# Fitting a nanobody to a ferredoxin surface

The surface covered by this nanobody runs from a helix across neighbouring strands and into the loops beside them. It belongs to the target, a (2Fe-2S) ferredoxin from Cytophagales.

Target sequence: MKHFSRSPECVFYVCCGSKCKKLGGKHLYKQMKGEVKHRHLKRHAQVIKTGCTDRCKMGPIVAVMPRNEWLLQVTEEMAVGLIHEYSKK

Starting nanobody: EVQLVESGGGLVQPGGSLTLSCAASGFTVSSYLMAWYRQAPGKKRELVAFITRSGIIVYMDSVKGRFTISRDNAKNSVYLQMNSLRAEDTAVYYCAALDYSRGRYSWGQGTLVTVSS

Computed backbone of the complex, before any changes:
């Protein structure tokens, strides 16, 4: 069992349902995970893919927790900025 | 109908400052993601900064530390304070709002900023 020292300060849920994938959701998910790893932020932020969020036609969709902020039509540029600003120490 | 009207552009010397304004009608600015974009001649429109409904503010690296986005809910307006301007900041600046009901951005007509000696 892995040691789990603390919960992350924020979680980014990325919609990867079938329609959201066509709008680039899976690609966005991979880019965001890479950014978290690249900046060594895994202890502070998690990026989790989800299935259909019932808003897939407005994709790509990212929900930011615990703030519960739902963002639509998220570009890679926006998502990278969110990780940098929201996950800063 | 959603409408965005930018103002405050002009000619300024390098190192100078300008404040851009975006007056919104047909929606409440605090209920939408609001953004500033810019487009230099011959280049793609690029994101400058945005503010989310909950107040998360993000700046692109090219403007971080020099530009400040703000929102005035009472005036239903968004601002971009631009300091330490450079020739590279010359562009038409656009205000944008993510229209959640249509799932698309609404855009203003733009305001020109020219940074030249």
């Amino acid at each position: 069992m892995k040691h789990f020292s603390r919960s992350p300060e924020c979680v980014f849920y990325v919609c990867c349902g079938s329609k959201c994938k066509k709008l680039g959701g899976k690609h966005l998910y991979k880019q965001m995970k890479g950014e978290v790893k690249h900046r060594h932020l895994k202890r502070h932020a998690q990026v989790i893919k989800t299935g259909c969020t019932d808003r897939c036609k407005m994709g790509p969709i990212v929900a930011v927790m615990p703030r519960n902020e739902w963002l639509l039509q998220v570009t890679e540029e926006m998502a990278v900025g969110l990780i940098h600003e929201y996950s800063k120490k | 109908e959603v409408q965005l009207v930018e103002s405050g552009g002009g000619l300024v010397q390098p190192g100078g400052s300008l404040t851009l304004s975006c007056a919104a009608s047909g929606f409440t600015v605090s209920s939408y993601l609001m953004a500033w974009y810019r487009q230099a001649p011959g280049k793609k429109r690029e994101l400058v900064a945005f503010i989310t409904r909950s107040g998360i503010i993000v700046y692109m690296d090219s403007v971080k530390g020099r530009f400040t986005i703000s929102r005035d809910n009472a005036k239903n307006s968004v601002y971009l304070q631009m300091n330490s301007l450079r020739a590279e900041d010359t562009a038409v600046y656009y205000c944008a709002a993510l229209d959640y009901s249509r799932g698309r951005y609404s855009w203003g007509q733009g305001t020109l900023v020219t940074v030249s000696s």

All structures and binding outcomes here are computed predictions, not laboratory measurements. Residues are numbered sequentially along each chain, without an antibody numbering scheme. Every substitution is in the binder, and each trial is compared with the reference, the best design so far.

## The helix and the flanking loops

What does F50M do in CDR2? The variant is predicted to bind worse. Binder Phe50 rests against Met78 and Leu82 of the target helix, whereas with methionine no reliable binding arrangement emerges. Both side chains are hydrophobic, so the ring's shape and rigidity probably matter.

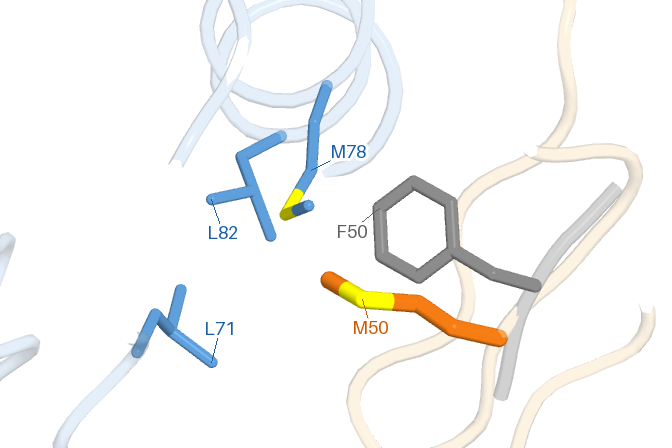
F50M near target Leu71, Met78 and Leu82, with the old side chain gray, the new one orange and target residues blue. The close-ups each come from a single predicted structure, whose polar contacts are dashed; the text goes by what most predictions agree on, which may be fewer bonds.

How does Y105I fare in CDR3? It outperforms in silico and becomes the reference. Binder Tyr105 only grazes target Gln73 and Met78, while isoleucine packs against Met58 and Gln73. The nanobody shifts, gaining a hydrogen bond from its Arg53 to the target's Asn68 backbone and losing those to target Arg67, Trp70 and Gln73. The smaller, branched side chain may allow better seating overall.

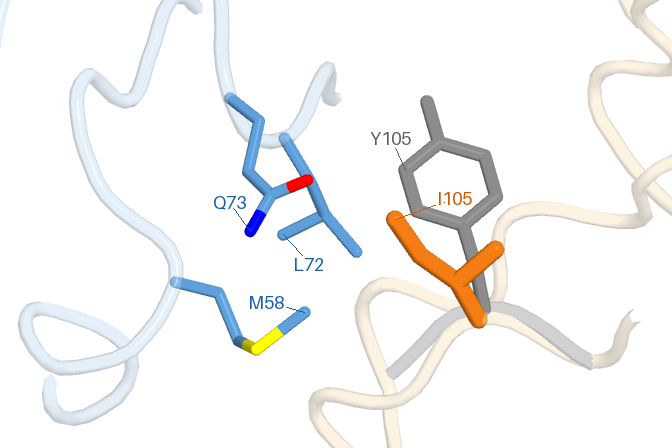
Y105I near target Met58, Leu72 and Gln73, with the old binder laid onto the new pose.

What follows from I56T+L98F+S101E? This design is expected to be a stronger binder, and all three substitutions carry forward. Binder Thr56 gives up isoleucine's contact with target Arg67, keeps those with Glu85 and Tyr86, and adds a hydrogen bond to Tyr86. Binder position 98 still meets target Leu72, and the backbone at 101 still bonds to target Arg55. The new hydroxyl may outweigh contacts lost elsewhere, but its effect is not isolated.

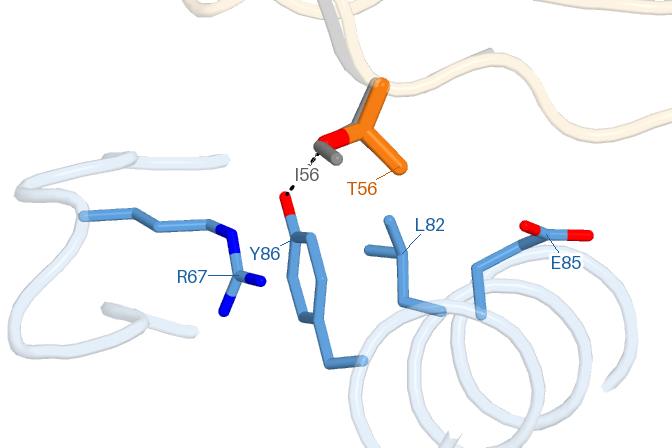
I56T beside target Arg67, Leu82, Glu85 and Tyr86.

What happens with V58M? Predicted binding is far worse, so valine stays. Binder Val58 fits against target Gly81 and Leu82. Methionine keeps only Gly81, and the binder also loses its Thr56 bond to target Tyr86 and its Tyr100 contact with target Ile61. Glycine lets a partner approach the helix closely, which may leave little room for a long side chain.

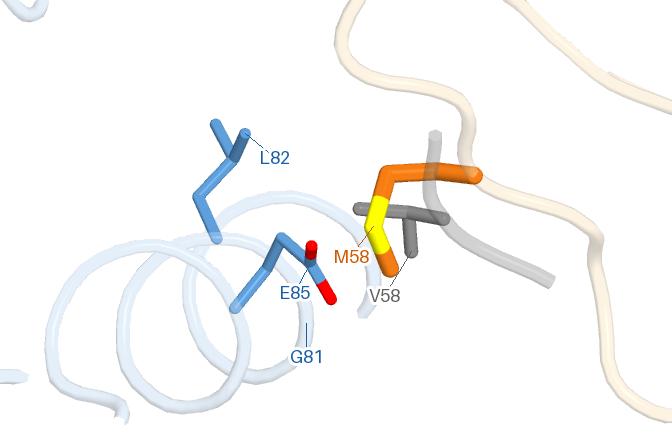
V58M beside target Gly81, Leu82 and Glu85.

Does E101Q make a difference? Predicted binding is about the same, and the reference keeps glutamate. Either residue bonds to target Arg55 through its backbone, which plausibly explains why the charge matters little here.

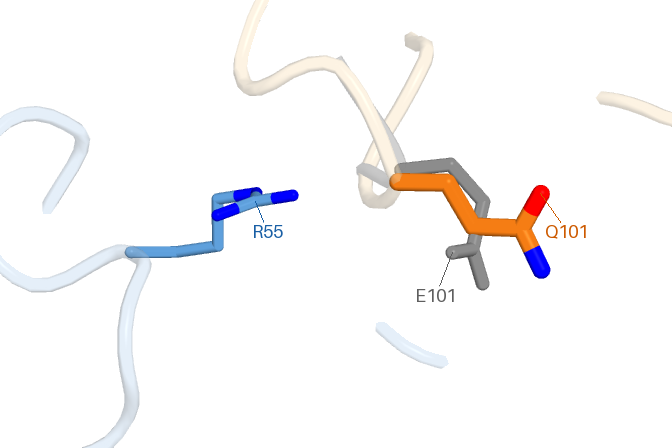
E101Q beside target Arg55.

## Around target Glu69, Leu72 and Gly81

What is the effect of R53K+V58T? The pair underperforms heavily in silico and is dropped. Lysine loses the bond from binder Arg53 to the target's Asn68 backbone. Binder Thr58 touches target Gly81 and bonds to its backbone, but lets go of Leu82. Either loss could be responsible, and a new salt bridge from binder Glu101 to target Arg55 does not compensate.

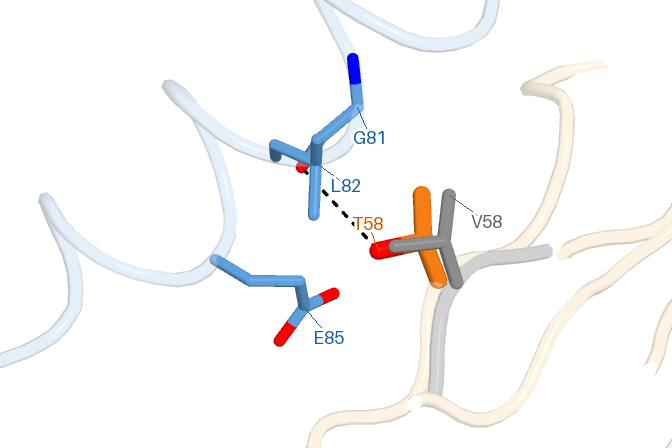
V58T near target Gly81, Leu82 and Glu85.

How does T52E+F98V compare? It is expected to be a much weaker binder and is set aside. In the reference, binder Thr52 hydrogen-bonds to target Glu69 and binder Phe98 lies against target Leu72; the variant cannot be placed with confidence. Repulsion between glutamates is a plausible cause, as is the smaller side chain at 98.

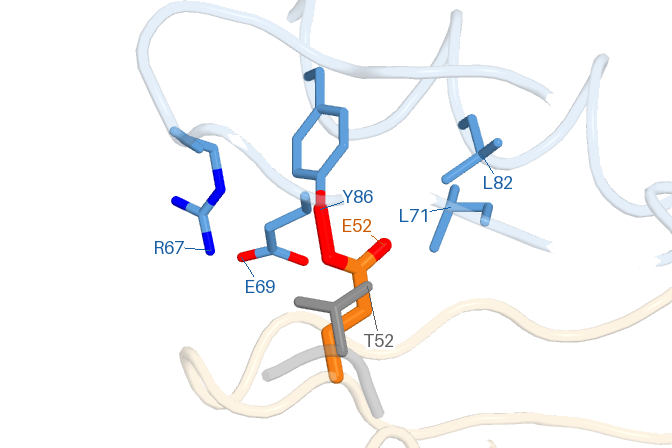
T52E among target Arg67, Glu69, Leu71, Leu82 and Tyr86.

What about T52V+D99I? It is predicted to bind worse, leaving the reference unchanged. Valine resembles threonine in shape but has no hydroxyl, so it touches target Glu69 without bonding to it. Binder position 99 only brushes target Leu72 either way. The binder gains packing on target Met78 but loses hydrogen bonds to Tyr86 and Arg55, so the cost may be spread across the site.

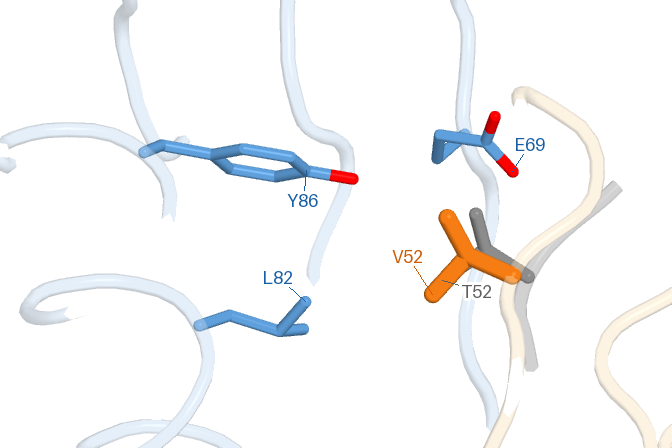
T52V near target Glu69, Leu82 and Tyr86.

## The CDR3 and CDR2 sides of the interface

Where does E101R+I105Y lead? The design is predicted to bind far worse and is discarded. Binder Glu101's backbone bond to target Arg55 disappears, as does Ile105's packing on target Met58 and Gln73, and neither replacement holds a steady contact. Arginine may be repelled by Arg55, while tyrosine reverses the earlier gain at 105.

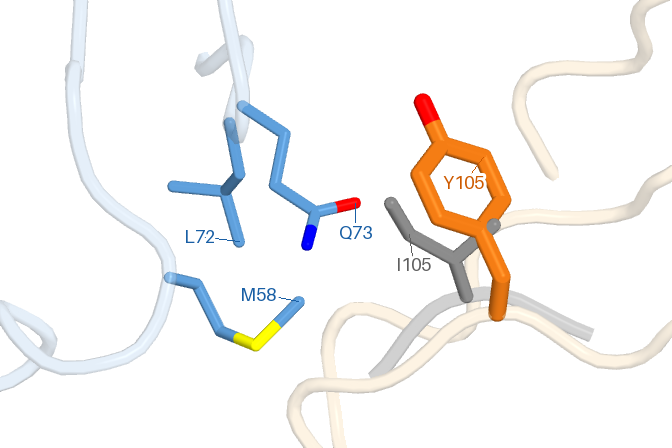
I105Y beside target Met58, Leu72 and Gln73.

What comes of F50V+F98I+G103I? A much weaker binder is expected, and none is kept. The variant has no dependable placement. It lacks the rings that cover target Met78, Leu82 and Leu72, and it adds bulk where binder Gly103 skims target Arg55, Met58 and Leu72. Lost packing and crowding are both possible causes.

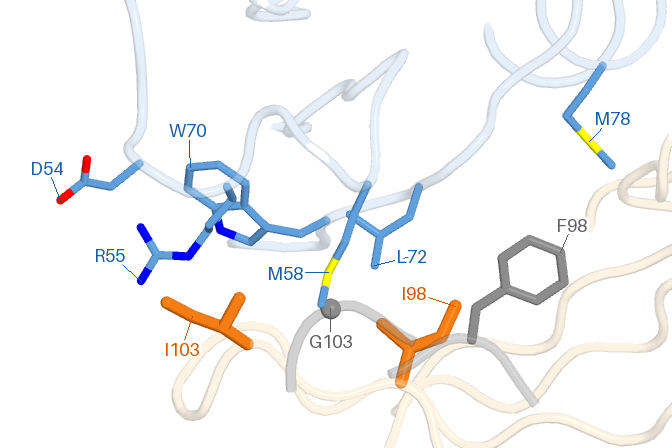
G103I and F98I near target Arg55, Met58, Trp70, Leu72 and Met78.

How does R53K+I57K+V58T turn out? It underperforms by a wide margin in silico, so the reference stands. Binder position 57 hardly reaches target Glu85, even as a positively charged lysine. The other substitutions again give up the bond to target Asn68 and the packing on Leu82, which suggests the same cause as in R53K+V58T.

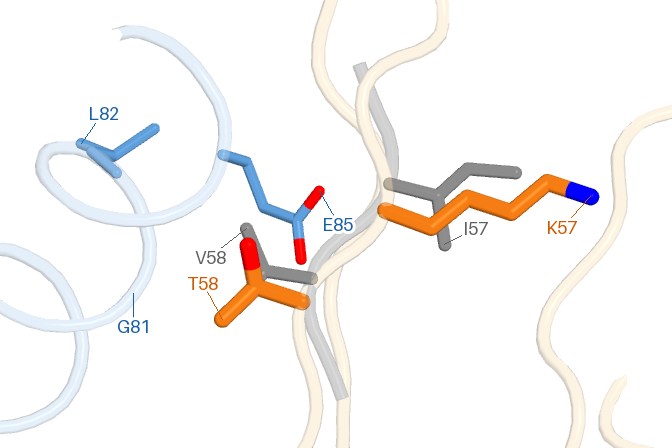
V58T and I57K beside target Gly81, Leu82 and Glu85.

What does T52L+S54K bring? Predicted binding is essentially unchanged, and the pair is not adopted. Binder Leu52 trades the hydrogen bond to target Glu69 for packing on Glu69 and Leu82. Binder Lys54 loses serine's side-chain bond to Glu69 but keeps the backbone one, and it lies along target Arg67, bonding to that residue's backbone. The new contacts appear to balance the lost ones.

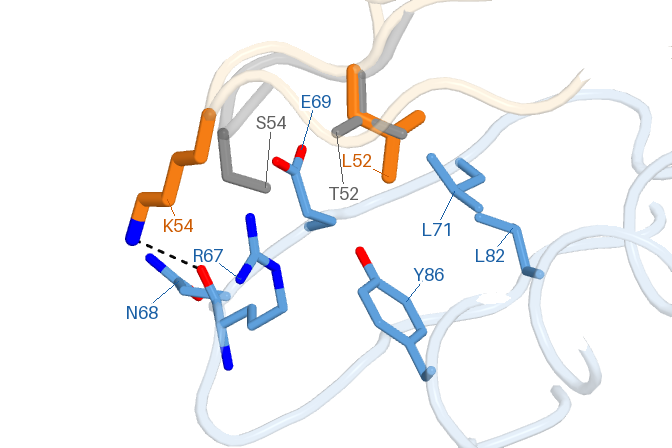
S54K and T52L near target Arg67, Asn68, Glu69 and Leu82.

## The strands and the loop around target Arg55

What results from T52H+R53H+Y100V? The combination is predicted to bind far worse and is not retained. In the reference, binder Tyr100 nestles against target Arg55, Ile61, Trp70 and Leu72, while binder Thr52 and Arg53 bond to target Glu69 and Asn68. With both loops altered, no trustworthy complex emerges, and the causes cannot be separated.

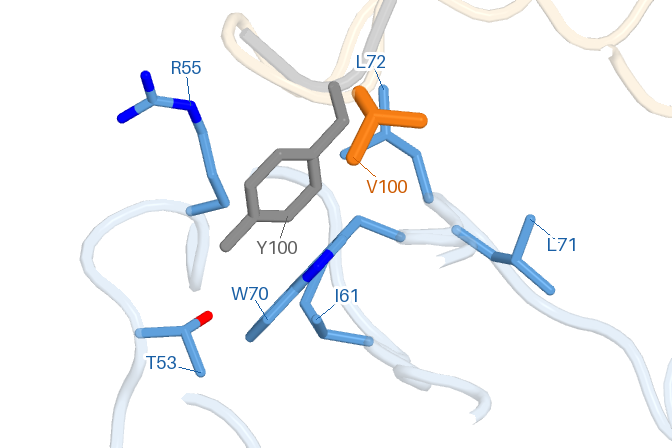
Y100V, laid onto the earlier design's pose, near target Arg55, Ile61, Trp70 and Leu72.

How does F50W+S54R+Y100I perform? It is expected to be a far weaker binder and is dropped. Its position on the target is uncertain, so only the old contacts offer clues. Tryptophan may crowd target Met78 and Leu82, arginine may disturb the bonding to target Glu69, and isoleucine lacks tyrosine's broad face.

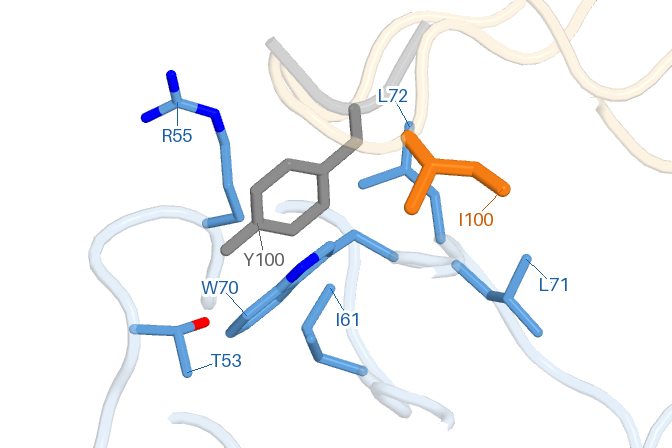
Y100I, overlaid on the earlier design's pose, beside target Arg55, Ile61, Trp70 and Leu72.

And T52D+V58N+Y100I? This set greatly underperforms in silico, and the reference holds. No convincing binding arrangement is found. Aspartate would bring negative charge to target Glu69, asparagine would put a polar group by target Leu82, and the ring at binder position 100 is gone. Any of these could contribute.

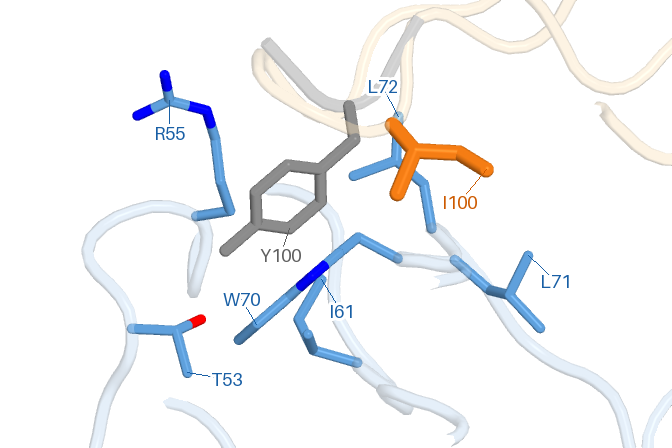
Y100I, placed on the earlier design's pose, among target Thr53, Arg55, Ile61 and Trp70.

What does Y32T+G103A do? The design is predicted to bind better and becomes the reference. Binder position 32, in CDR1, has no steady target contact before or after. Binder Ala103, like glycine, only skims target Arg55, Met58 and Leu72, now along with Lys57. Nearby, binder Glu101 gains a salt bridge to target Arg55. Alanine may stiffen CDR3 helpfully, but the contacts do not establish which substitution matters.

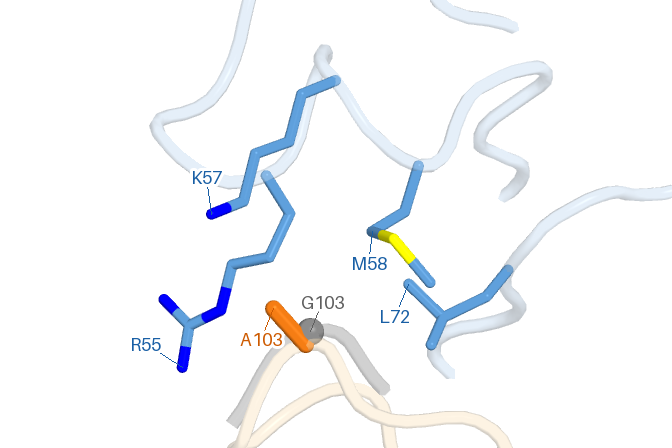
G103A near target Arg55, Lys57, Met58 and Leu72.

How does F50Q+E101T fare? Computed binding is far worse, and neither substitution is kept. The variant cannot be positioned reliably. Polar glutamine replaces the ring on target Met78 and Leu82, and threonine cannot form the salt bridge to target Arg55. The F50M result suggests that losing the ring explains at least part of this.

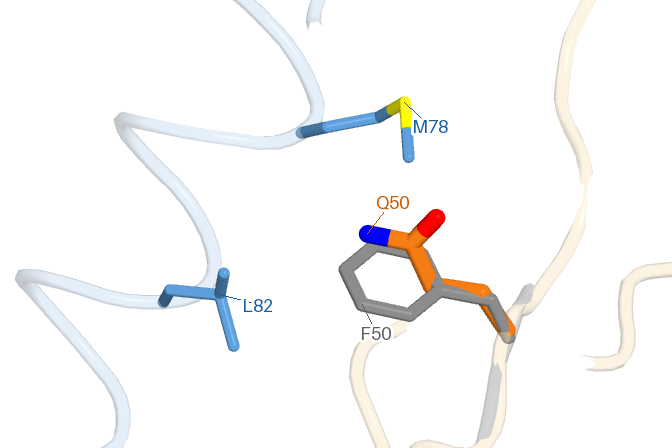
F50Q, laid onto the earlier design's pose, beside target Met78 and Leu82.

What does Y100V do on its own? It is expected to give a much weaker binder, so tyrosine stays. In this reference, binder Tyr100 hydrogen-bonds to target Thr53, bonds through its backbone to Arg55, and packs against Arg55, Ile61, Trp70 and Leu72. Valine retains only Trp70 and Leu72, and binder Glu101 loses both its backbone bond and its salt bridge to Arg55. Tyrosine apparently spans this surface and holds its neighbour in place.

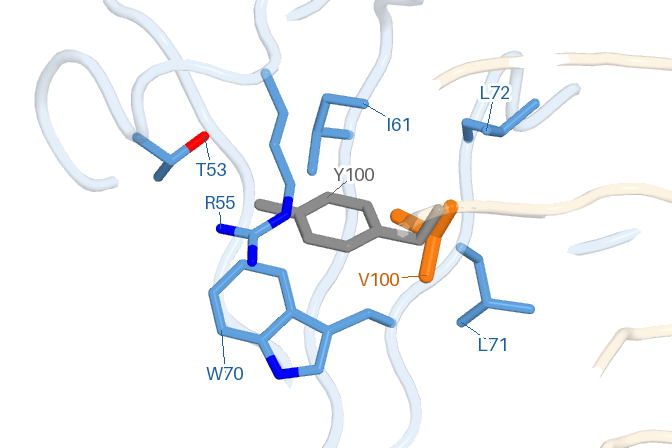
Y100V among target Thr53, Arg55, Ile61, Trp70 and Leu72.

## The whole interface

The best design carries Y32T+I56T+L98F+S101E+G103A+Y105I. It is predicted to bind far better than the starting nanobody, and its interface is modelled with confidence.

Final sequence: EVQLVESGGGLVQPGGSLTLSCAASGFTVSSTLMAWYRQAPGKKRELVAFITRSGTIVYMDSVKGRFTISRDNAKNSVYLQMNSLRAEDTAVYYCAAFDYERARISWGQGTLVTVSS

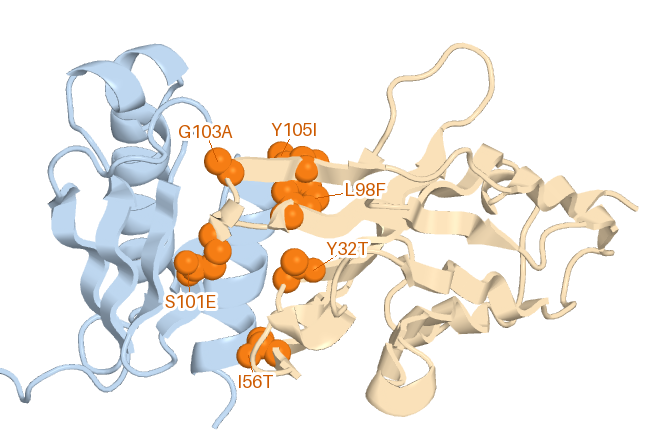
The final complex, with the target pale blue, the binder pale orange and side chains that differ from the start as orange spheres.

Against this target, the predictions favor four side chains, each supported by a single-substitution trial. On the helix, binder Phe50 covers target Met78 and Leu82, and compact, nonpolar Val58 fits against target Gly81 and Leu82. Across the strands and loops, binder Tyr100 reaches from target Trp70 and Leu72 to Thr53 and Arg55, while binder Ile105 meets target Met58 and Gln73.

With less certainty, because they change only in combinations, the predictions favor small hydroxyl side chains at binder positions 52, 54 and 56 for target Glu69 and Tyr86, although leucine at 52 with lysine at 54 does about as well. Binder Arg53, Phe98 and a small residue at 103 have similarly indirect support. Binder Glu101 pairs with target Arg55 in the best design, though glutamine serves equally well before that bridge appears.

The predictions argue against giving up the rings at binder positions 50 and 100, making 58 longer or polar, and restoring tyrosine at 105. Combinations that put an acid by target Glu69 or an arginine by target Arg55 are also disfavored.